# A nanobody against bacterial 2-oxoglutarate dehydrogenase E1

Target, 2-oxoglutarate dehydrogenase E1: MKAITLWQPWAQAIALGLKRIETRSWATHYRGPVAIHAAKRPLPDMTPFAGIFPDGTAFPPGAVIAITSIEDCLPMTEAFISGLSGTERLLGVYAPGRFAWILGPIRPLQPVIPISGHQGLWNWKQM

Starting nanobody, numbered sequentially along the chain: EVQLVESGGGLVQAGGSLRLSCVASGIDLSLILTAWYRQPPGNERDWVATIKDDYIRYADSVKGRFTVSRDNAKNTLYLQMNSLEPEDTATYYCWDYGGGIWGQGTLVTVSS

Predicted complex (target, then binder):
């Protein structure tokens, strides 16, 4: 399965359905299942995010935390960006010339699957 | 490479005002979540304010006295500090959540 790695709290935002678009500087032709991997990087101070995440939300590091799909990859335009919700704009990097990876339905994993991540769109081998 | 450089700190009497600046290079501040933090002498870093577009948040201790803003043409983050109190004495840092990068800090000393 393909996987993408994000830092927390952005990985958990996808797992909760708060972040439905992954933002990248590069496009992909890949369509299909994708694992959401949370980097090992320590959780930053969450005080500025007060009221964004439900109380008691966990932010697992160094693990695959959800399964979704890449359903589309759109170049960002001013029109595309202006149509986004405030929460979506907060949880991504939106500028013309970047790409929006449109995610499908989210299936959070319980338990999460501990594993080291990689850069880009990488291959996760499930044994 | 990403760099953040704070300036505008100094010695000021209680009730006074200062404006801090954070100049960024290697990253566009208008596209990312950025924050001001402060570290009082001998204490932990405390969050002060956060800005991204129209998402702006303040710590309760500074609400109504401090204003965060941004000049996109200069790639510069500002913190306007009014009605300063001795408890505001700290080294002030800007922080880039996207890159996980701290600036070197600028010292603010508020005398009574």
């Amino acid at each position: 399965m393909k996987a993408i790695t994000l830092w927390q709290p952005w990985a958990q935002a996808i797992a909760l359905g708060l972040k439905r678009i992954e933002t990248r500087s590069w496009a992909t032709h890949y369509r299909g299942p994708v694992a959401i991997h949370a980097a090992k990087r320590p959780l930053p101070d969450m005080t500025p995010f007060a009221g964004i995440f439900p109380d008691g939300t966990a932010f697992p590091p160094g693990a695959v935390i959800a399964i979704t799909s890449i359903e589309d990859c759109l170049p960002m335009t001013e029109a595309f960006i202006s149509g986004l919700s405030g929460t979506e704009r907060l949880l991504g990097v939106y500028a013309p010339g970047r790409f929006a990876w449109i995610l499908g339905p989210i299936r959070p994993l319980q338990p999460v699957i501990p594993i080291s991540g990689h850069q880009g769109l990488w291959n996760w081998k499930q044994m | 490479e990403v760099q953040l450089v704070e300036s505008g700190g100094g010695l000021v009497q209680a009730g006074g005002s200062l404006r801090l600046s954070c100049v960024a290079s290697g990253i566009d501040l208008s596209l990312i979540l950025t924050a001001w933090y402060r570290q009082p002498p001998g204490n932990e870093r405390d969050w002060v304010a956060t800005i991204k577009d129209d998402y702006i948040r303040y710590a309760d201790s500074v609400k109504g006295r401090f204003t965060v803003s941004r000049d996109n043409a200069k790639n510069t983050l500002y913190l306007q500090m009014n009605s300063l109190e001795p408890e505001d004495t700290a080294t002030y840092y800007c922080w880039d959540y996207g890159g996980g990068i701290w600036g070197q800090g600028t010292l603010v000393t508020v005398s009574s």

All structures and binding effects described here are computed, not measured.

## The CDRs against target P48, F49 and L90

The first design pairs K to L at position 52 with G to L at position 98. Binder K52, in CDR2, hydrogen-bonds to the backbone of target R89, L90 and G92 and packs against L90, while G98, in CDR3, only grazes target W7. The predicted grip loosens greatly, and no reliable complex emerges. Leucine's side chain cannot donate hydrogen bonds, a plausible cause, though this pair cannot separate the two replacements.

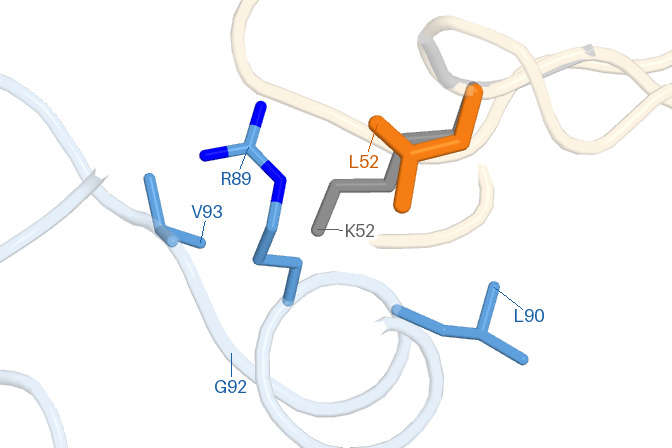
K to L at position 52, laid onto the earlier pose near target R89, L90 and G92, with the old side chain gray, the new one orange and the target blue. Each close-up shows one of several predicted models, with close polar atoms joined by dashes; some don't hold up in repeat predictions, and the text doesn't count them.

Next comes T to W at position 50, where the CDR2 threonine rests on target P48. The predicted consequence for complex formation is a large loss, with no dependable docking. An indole probably needs more room than the proline leaves.

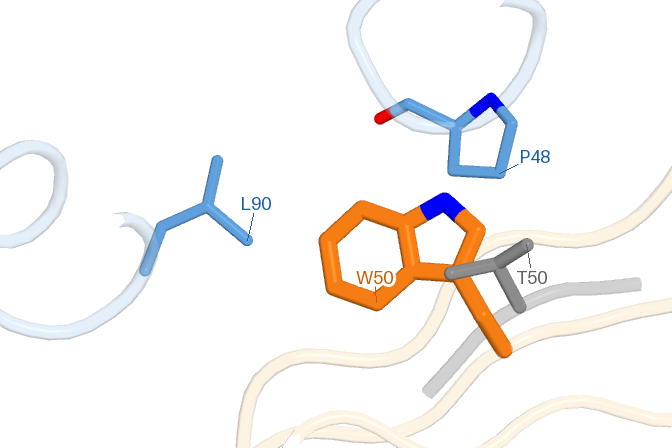
T to W at position 50, with target P48 and L90.

In CDR3, Y to R at position 97 replaces a ring that lies against target P44, P48 and F49 and hydrogen-bonds to the backbone of D45. The computed outcome is a severe loss of binding, and the nanobody finds no convincing position. A flexible, charged side chain is presumably a poor partner for prolines and a phenylalanine.

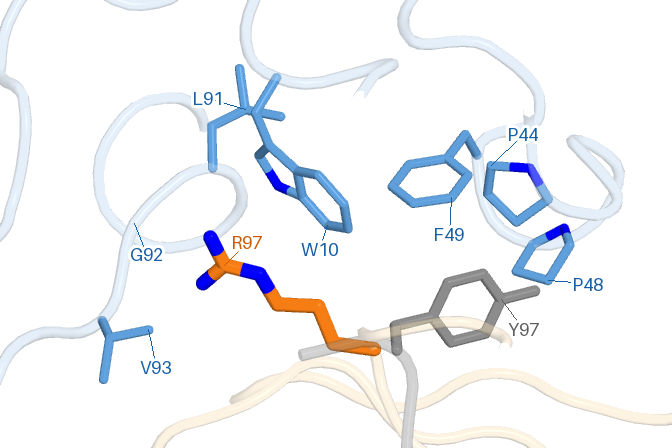
Y to R at position 97, with target W10, P44, P48 and F49.

The following design combines L to T at position 33 with D to L at position 53. Binder L33, in CDR1, packs against target F49, and D53, in CDR2, brushes target R89. Once these replacements are made, the binder is expected to hold far more loosely than the best design so far, still the starting one. Its placement becomes uncertain. Less hydrophobic cover for F49 or the missing negative charge near R89 could be responsible.

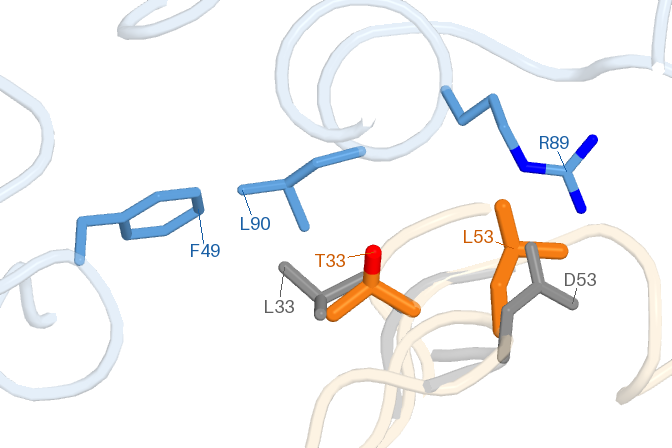
L to T at position 33 and D to L at position 53, laid onto the earlier pose near target F49, R89 and L90.

Y to N at position 97 again removes the ring from target P44, P48 and F49, along with the bond to D45. In the prediction, this is unfavorable to binding. N97 touches target W10 instead. Elsewhere, binder L31 reaches V93, Y37 reaches P48, and Y55 bonds to the backbone of A50. These additions apparently cannot make up for leaving a hydrophobic patch to a small polar group.

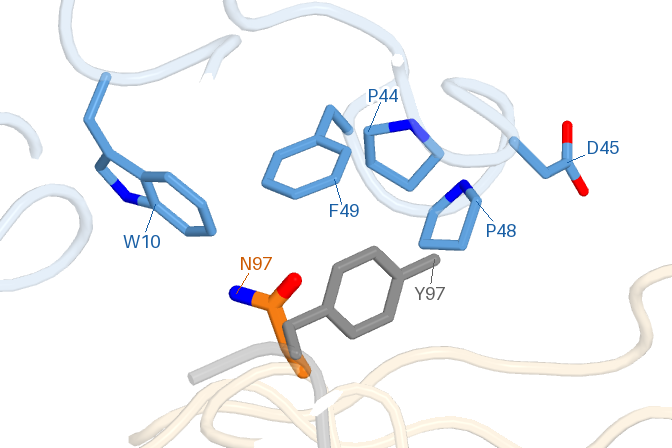
Y to N at position 97, with target W10, P44, D45, P48 and F49.

K to V at position 52 comes with G to A at position 98, changing the lysine bonded to the target backbone around L90 and the glycine near W7. The modelled grip is much weakened, leaving no trustworthy arrangement. Valine, like leucine, offers that backbone no polar partner, but again the change at 98 clouds the attribution.

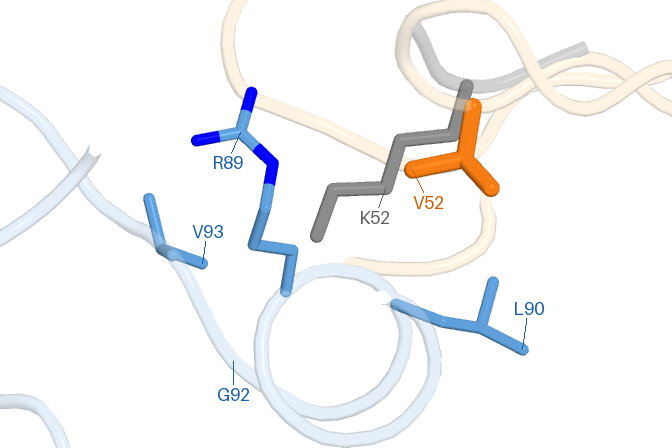
K to V at position 52, laid onto the earlier pose near target R89, L90 and G92.

Another design introduces T to Y at position 50, over target P48, and D to Y at position 53, at the fringe of target R89. The computed effect on complex formation is a loss. Y50 hydrogen-bonds to target D45 and packs on T47 and P48, while Y53 lies against R89 and Y94 and bonds to the Y94 backbone. Binder L33 and R57 also meet P48. However, L33 leaves F49, and framework residues Y37 and W47 lose their packing on D45 and P48, respectively. The added rings seem to gain their contacts by displacing existing ones.

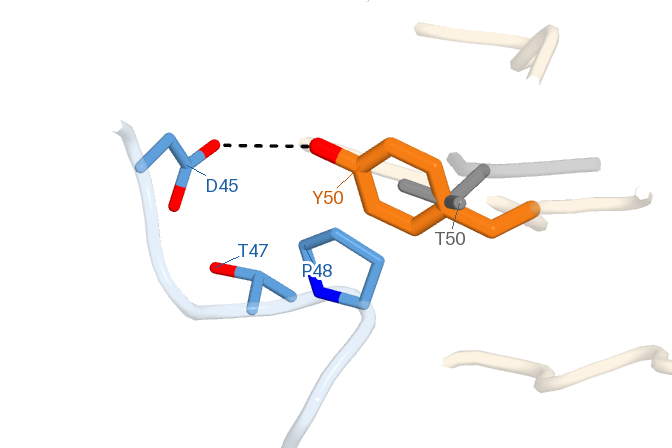
T to Y at position 50, with target D45, T47 and P48.

L to I at position 31 is tried together with Y to V at position 97. Binder L31, in CDR1, touches target A95, and Y97 covers P44, P48 and F49 while bonding to D45. The predicted outcome is no real change in binding, and the starting design stays in place. I31 spans target V93 and A95, V97 meets W10 and F49, and binder W95 takes up contact with P44. This suggests that position 97 can manage without its hydrogen bond if it stays hydrophobic, although I31 may be compensating.

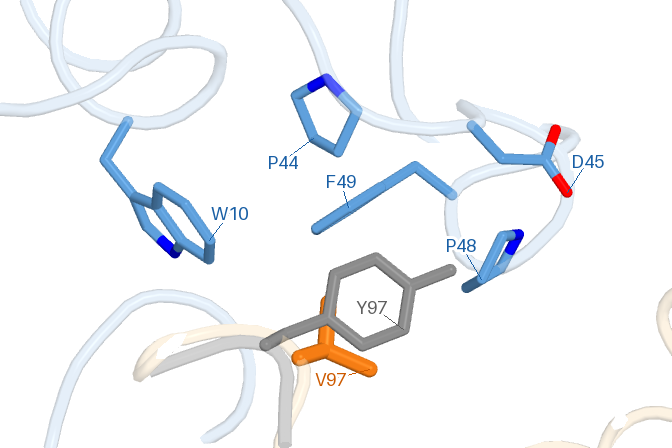
Y to V at position 97, with target W10, P44, D45, P48 and F49.

## The CDR2 tyrosine at position 55

Binder Y55 hydrogen-bonds to the backbone of target P48 and packs against L90, linking two stretches of the target. With Y to R at position 55, the binder is expected to grip far more loosely than the best design so far. No credible complex forms. Arginine can donate hydrogen bonds, but probably cannot reproduce the rigid ring's fit against the leucine.

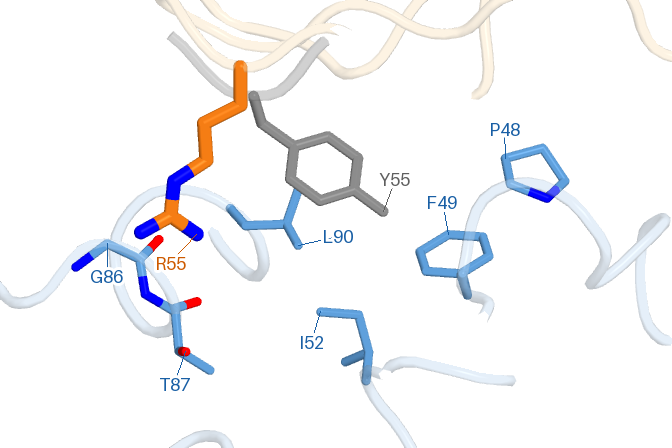
Y to R at position 55, laid onto the earlier pose near target P48, F49, I52 and L90.

Y to N at position 55 puts a short amide at the same link between target P48 and L90. This appears strongly unfavorable to predicted binding, and the docking is again unresolved. Taken with arginine, it suggests that polarity alone is insufficient: tyrosine supplies both a packing surface and a donor at the necessary reach.

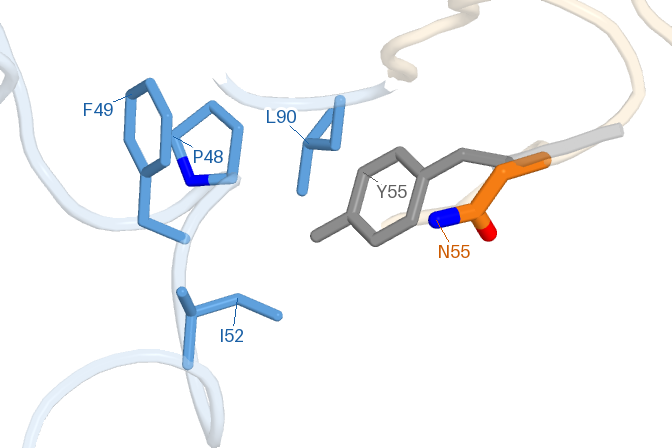
Y to N at position 55, laid onto the earlier pose near target P48, F49, I52 and L90.

## Around target W7, R41 and R89

G to H at position 100 adds a side chain where CDR3 only skims target R41. The modelled grip stays much as it was, and the replacement is not kept. H100 packs against target W7 and R41 and hydrogen-bonds to R41, but binder Y97 loses its bond to the D45 backbone. The changes may offset each other, or these peripheral contacts may be worth little.

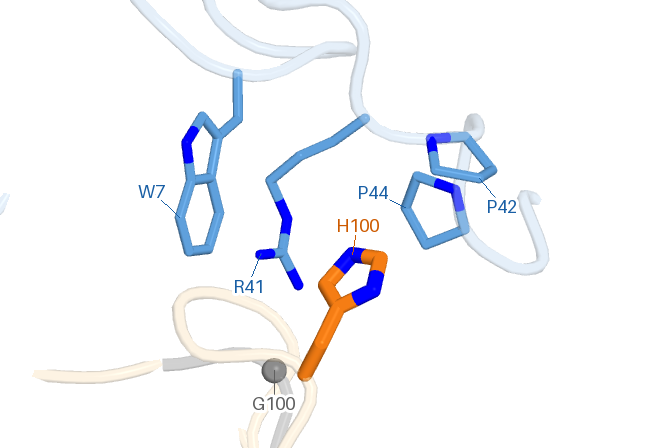
G to H at position 100, with target W7, R41, P42 and P44.

D to S at position 53 changes only the aspartate that brushes target R89. The predicted consequence for the complex is a large loss, with no settled binding position. So light a contact does not explain this. Aspartate may provide attraction to the arginine or help shape CDR2. Either would fit the poorer predictions for the designs carrying leucine or tyrosine here.

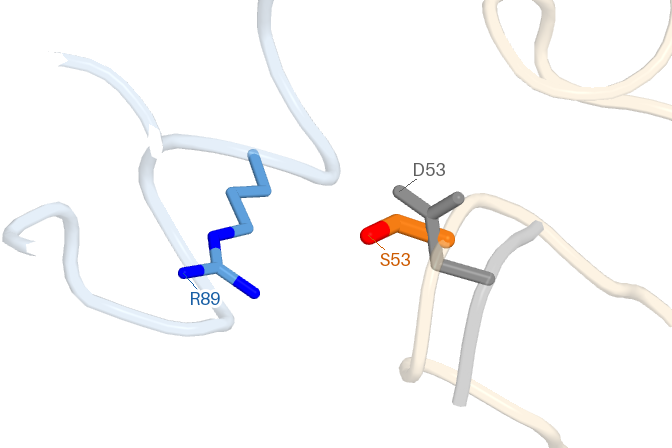
D to S at position 53, with target R89.

K to L at position 52 now appears alone, removing the lysine that bonds to the backbone of target R89, L90 and G92. The computed result is a large loss of binding, again without a reliable complex. This replacement is therefore enough to account for the first design's outcome. The likely reason is that backbone carbonyls at the end of the target helix welcome a positively charged donor, which neither leucine nor valine provides.

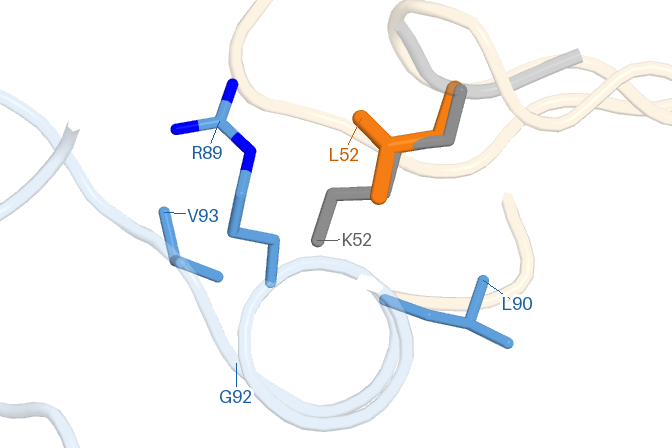
K to L at position 52, laid onto the earlier pose near target R89, L90, G92 and V93.

## Target W10 and the surface around P48

G to N at position 98 changes the CDR3 glycine grazing target W7, with K52 intact. Once it is made, the binder is predicted to grip far more tightly, and this becomes the best design so far. N98 makes only glancing contact with target W7, W10 and V93, too little to explain the gain. Replacing a flexible glycine may steady the loop. Whether leucine or alanine would also help is unknown, since both were tried only alongside the loss of K52.

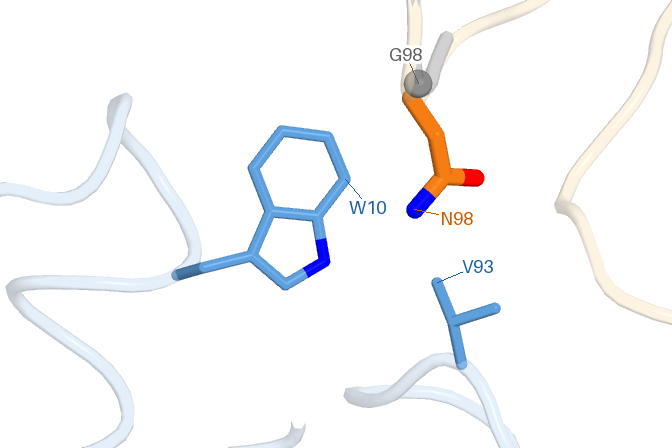
G to N at position 98, with target W10 and V93.

On that background come Y to F at position 97 and G to N at position 99. Here binder Y97 packs on target P44, P48 and F49 without its earlier bond to D45, and G99 skims W7 and R41. The pair appears favorable to modelled binding, and both are carried forward. F97 keeps the ring's contacts and adds target W10, while N99 just brushes W7. Phenylalanine plausibly suits this hydrophobic patch when the hydroxyl has no partner, but N99 could also contribute through loop shape.

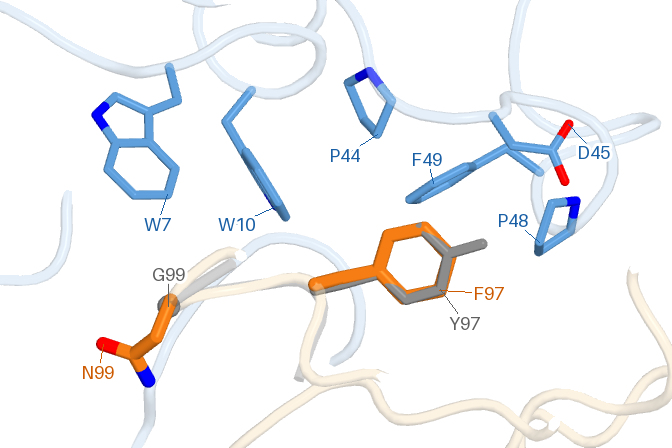
Y to F at position 97 and G to N at position 99, with target W7, W10, P44, P48 and F49.

T to V at position 50 swaps a hydroxyl for a methyl in the residue resting on target P48. The predicted grip tightens, and the replacement is kept. V50 still packs on P48 and gains no new partner. It probably offers the proline a more nonpolar surface at nearly the same size, without the bulk of tryptophan or tyrosine.

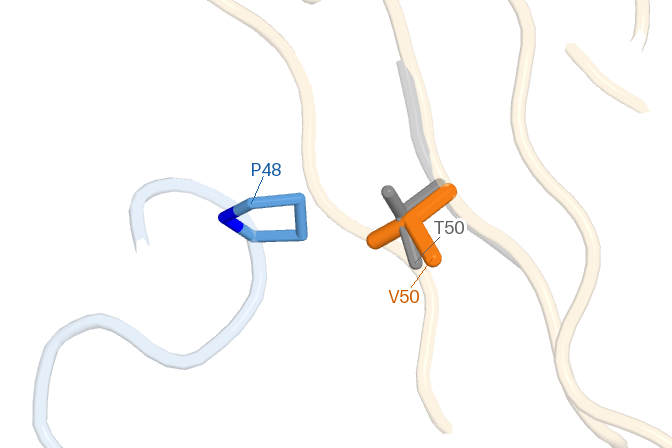
T to V at position 50, with target P48.

## What the target asks of a binder

That last design is the best overall. It carries V50, F97, N98 and N99, and its confidently modelled complex is predicted to bind far better than the start.

Final nanobody: EVQLVESGGGLVQAGGSLRLSCVASGIDLSLILTAWYRQPPGNERDWVAVIKDDYIRYADSVKGRFTVSRDNAKNTLYLQMNSLEPEDTATYYCWDFNNGIWGQGTLVTVSS

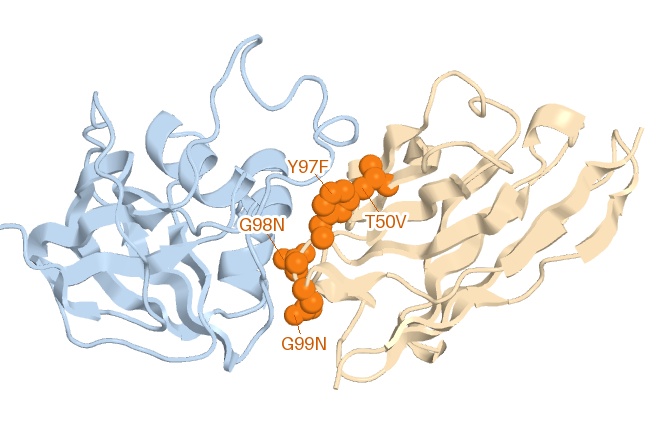
The whole final complex, with the target pale blue, the binder pale orange and side chains that differ from the start as orange spheres.

The predictions favor hydrophobic cover for target W10, P44, P48 and F49. That means a compact nonpolar residue at binder position 50 and a hydrophobic one at 97, with phenylalanine in the best design. Around them, binder L33 meets F49, W47 meets T47 and P48, Y37 hydrogen-bonds to D45, and L31 meets V93 and A95.

Near target R89 to G92, the predictions favor keeping the polar residues of CDR2: K52 for the backbone hydrogen bonds, D53 despite its light contact, and Y55 to bridge P48 and L90. In the final complex, Y55 also packs on target I52, and binder D54 forms a salt bridge with R89. Asparagine at 98 is strongly favored, perhaps through loop conformation, whereas asparagine at 99 has support only in combination with F97.

The predictions disfavor large rings at 50, aliphatic residues at 52, serine at 53, and arginine or asparagine at 55 or 97. Extra contacts alone, such as those of H100, do not ensure better predicted binding.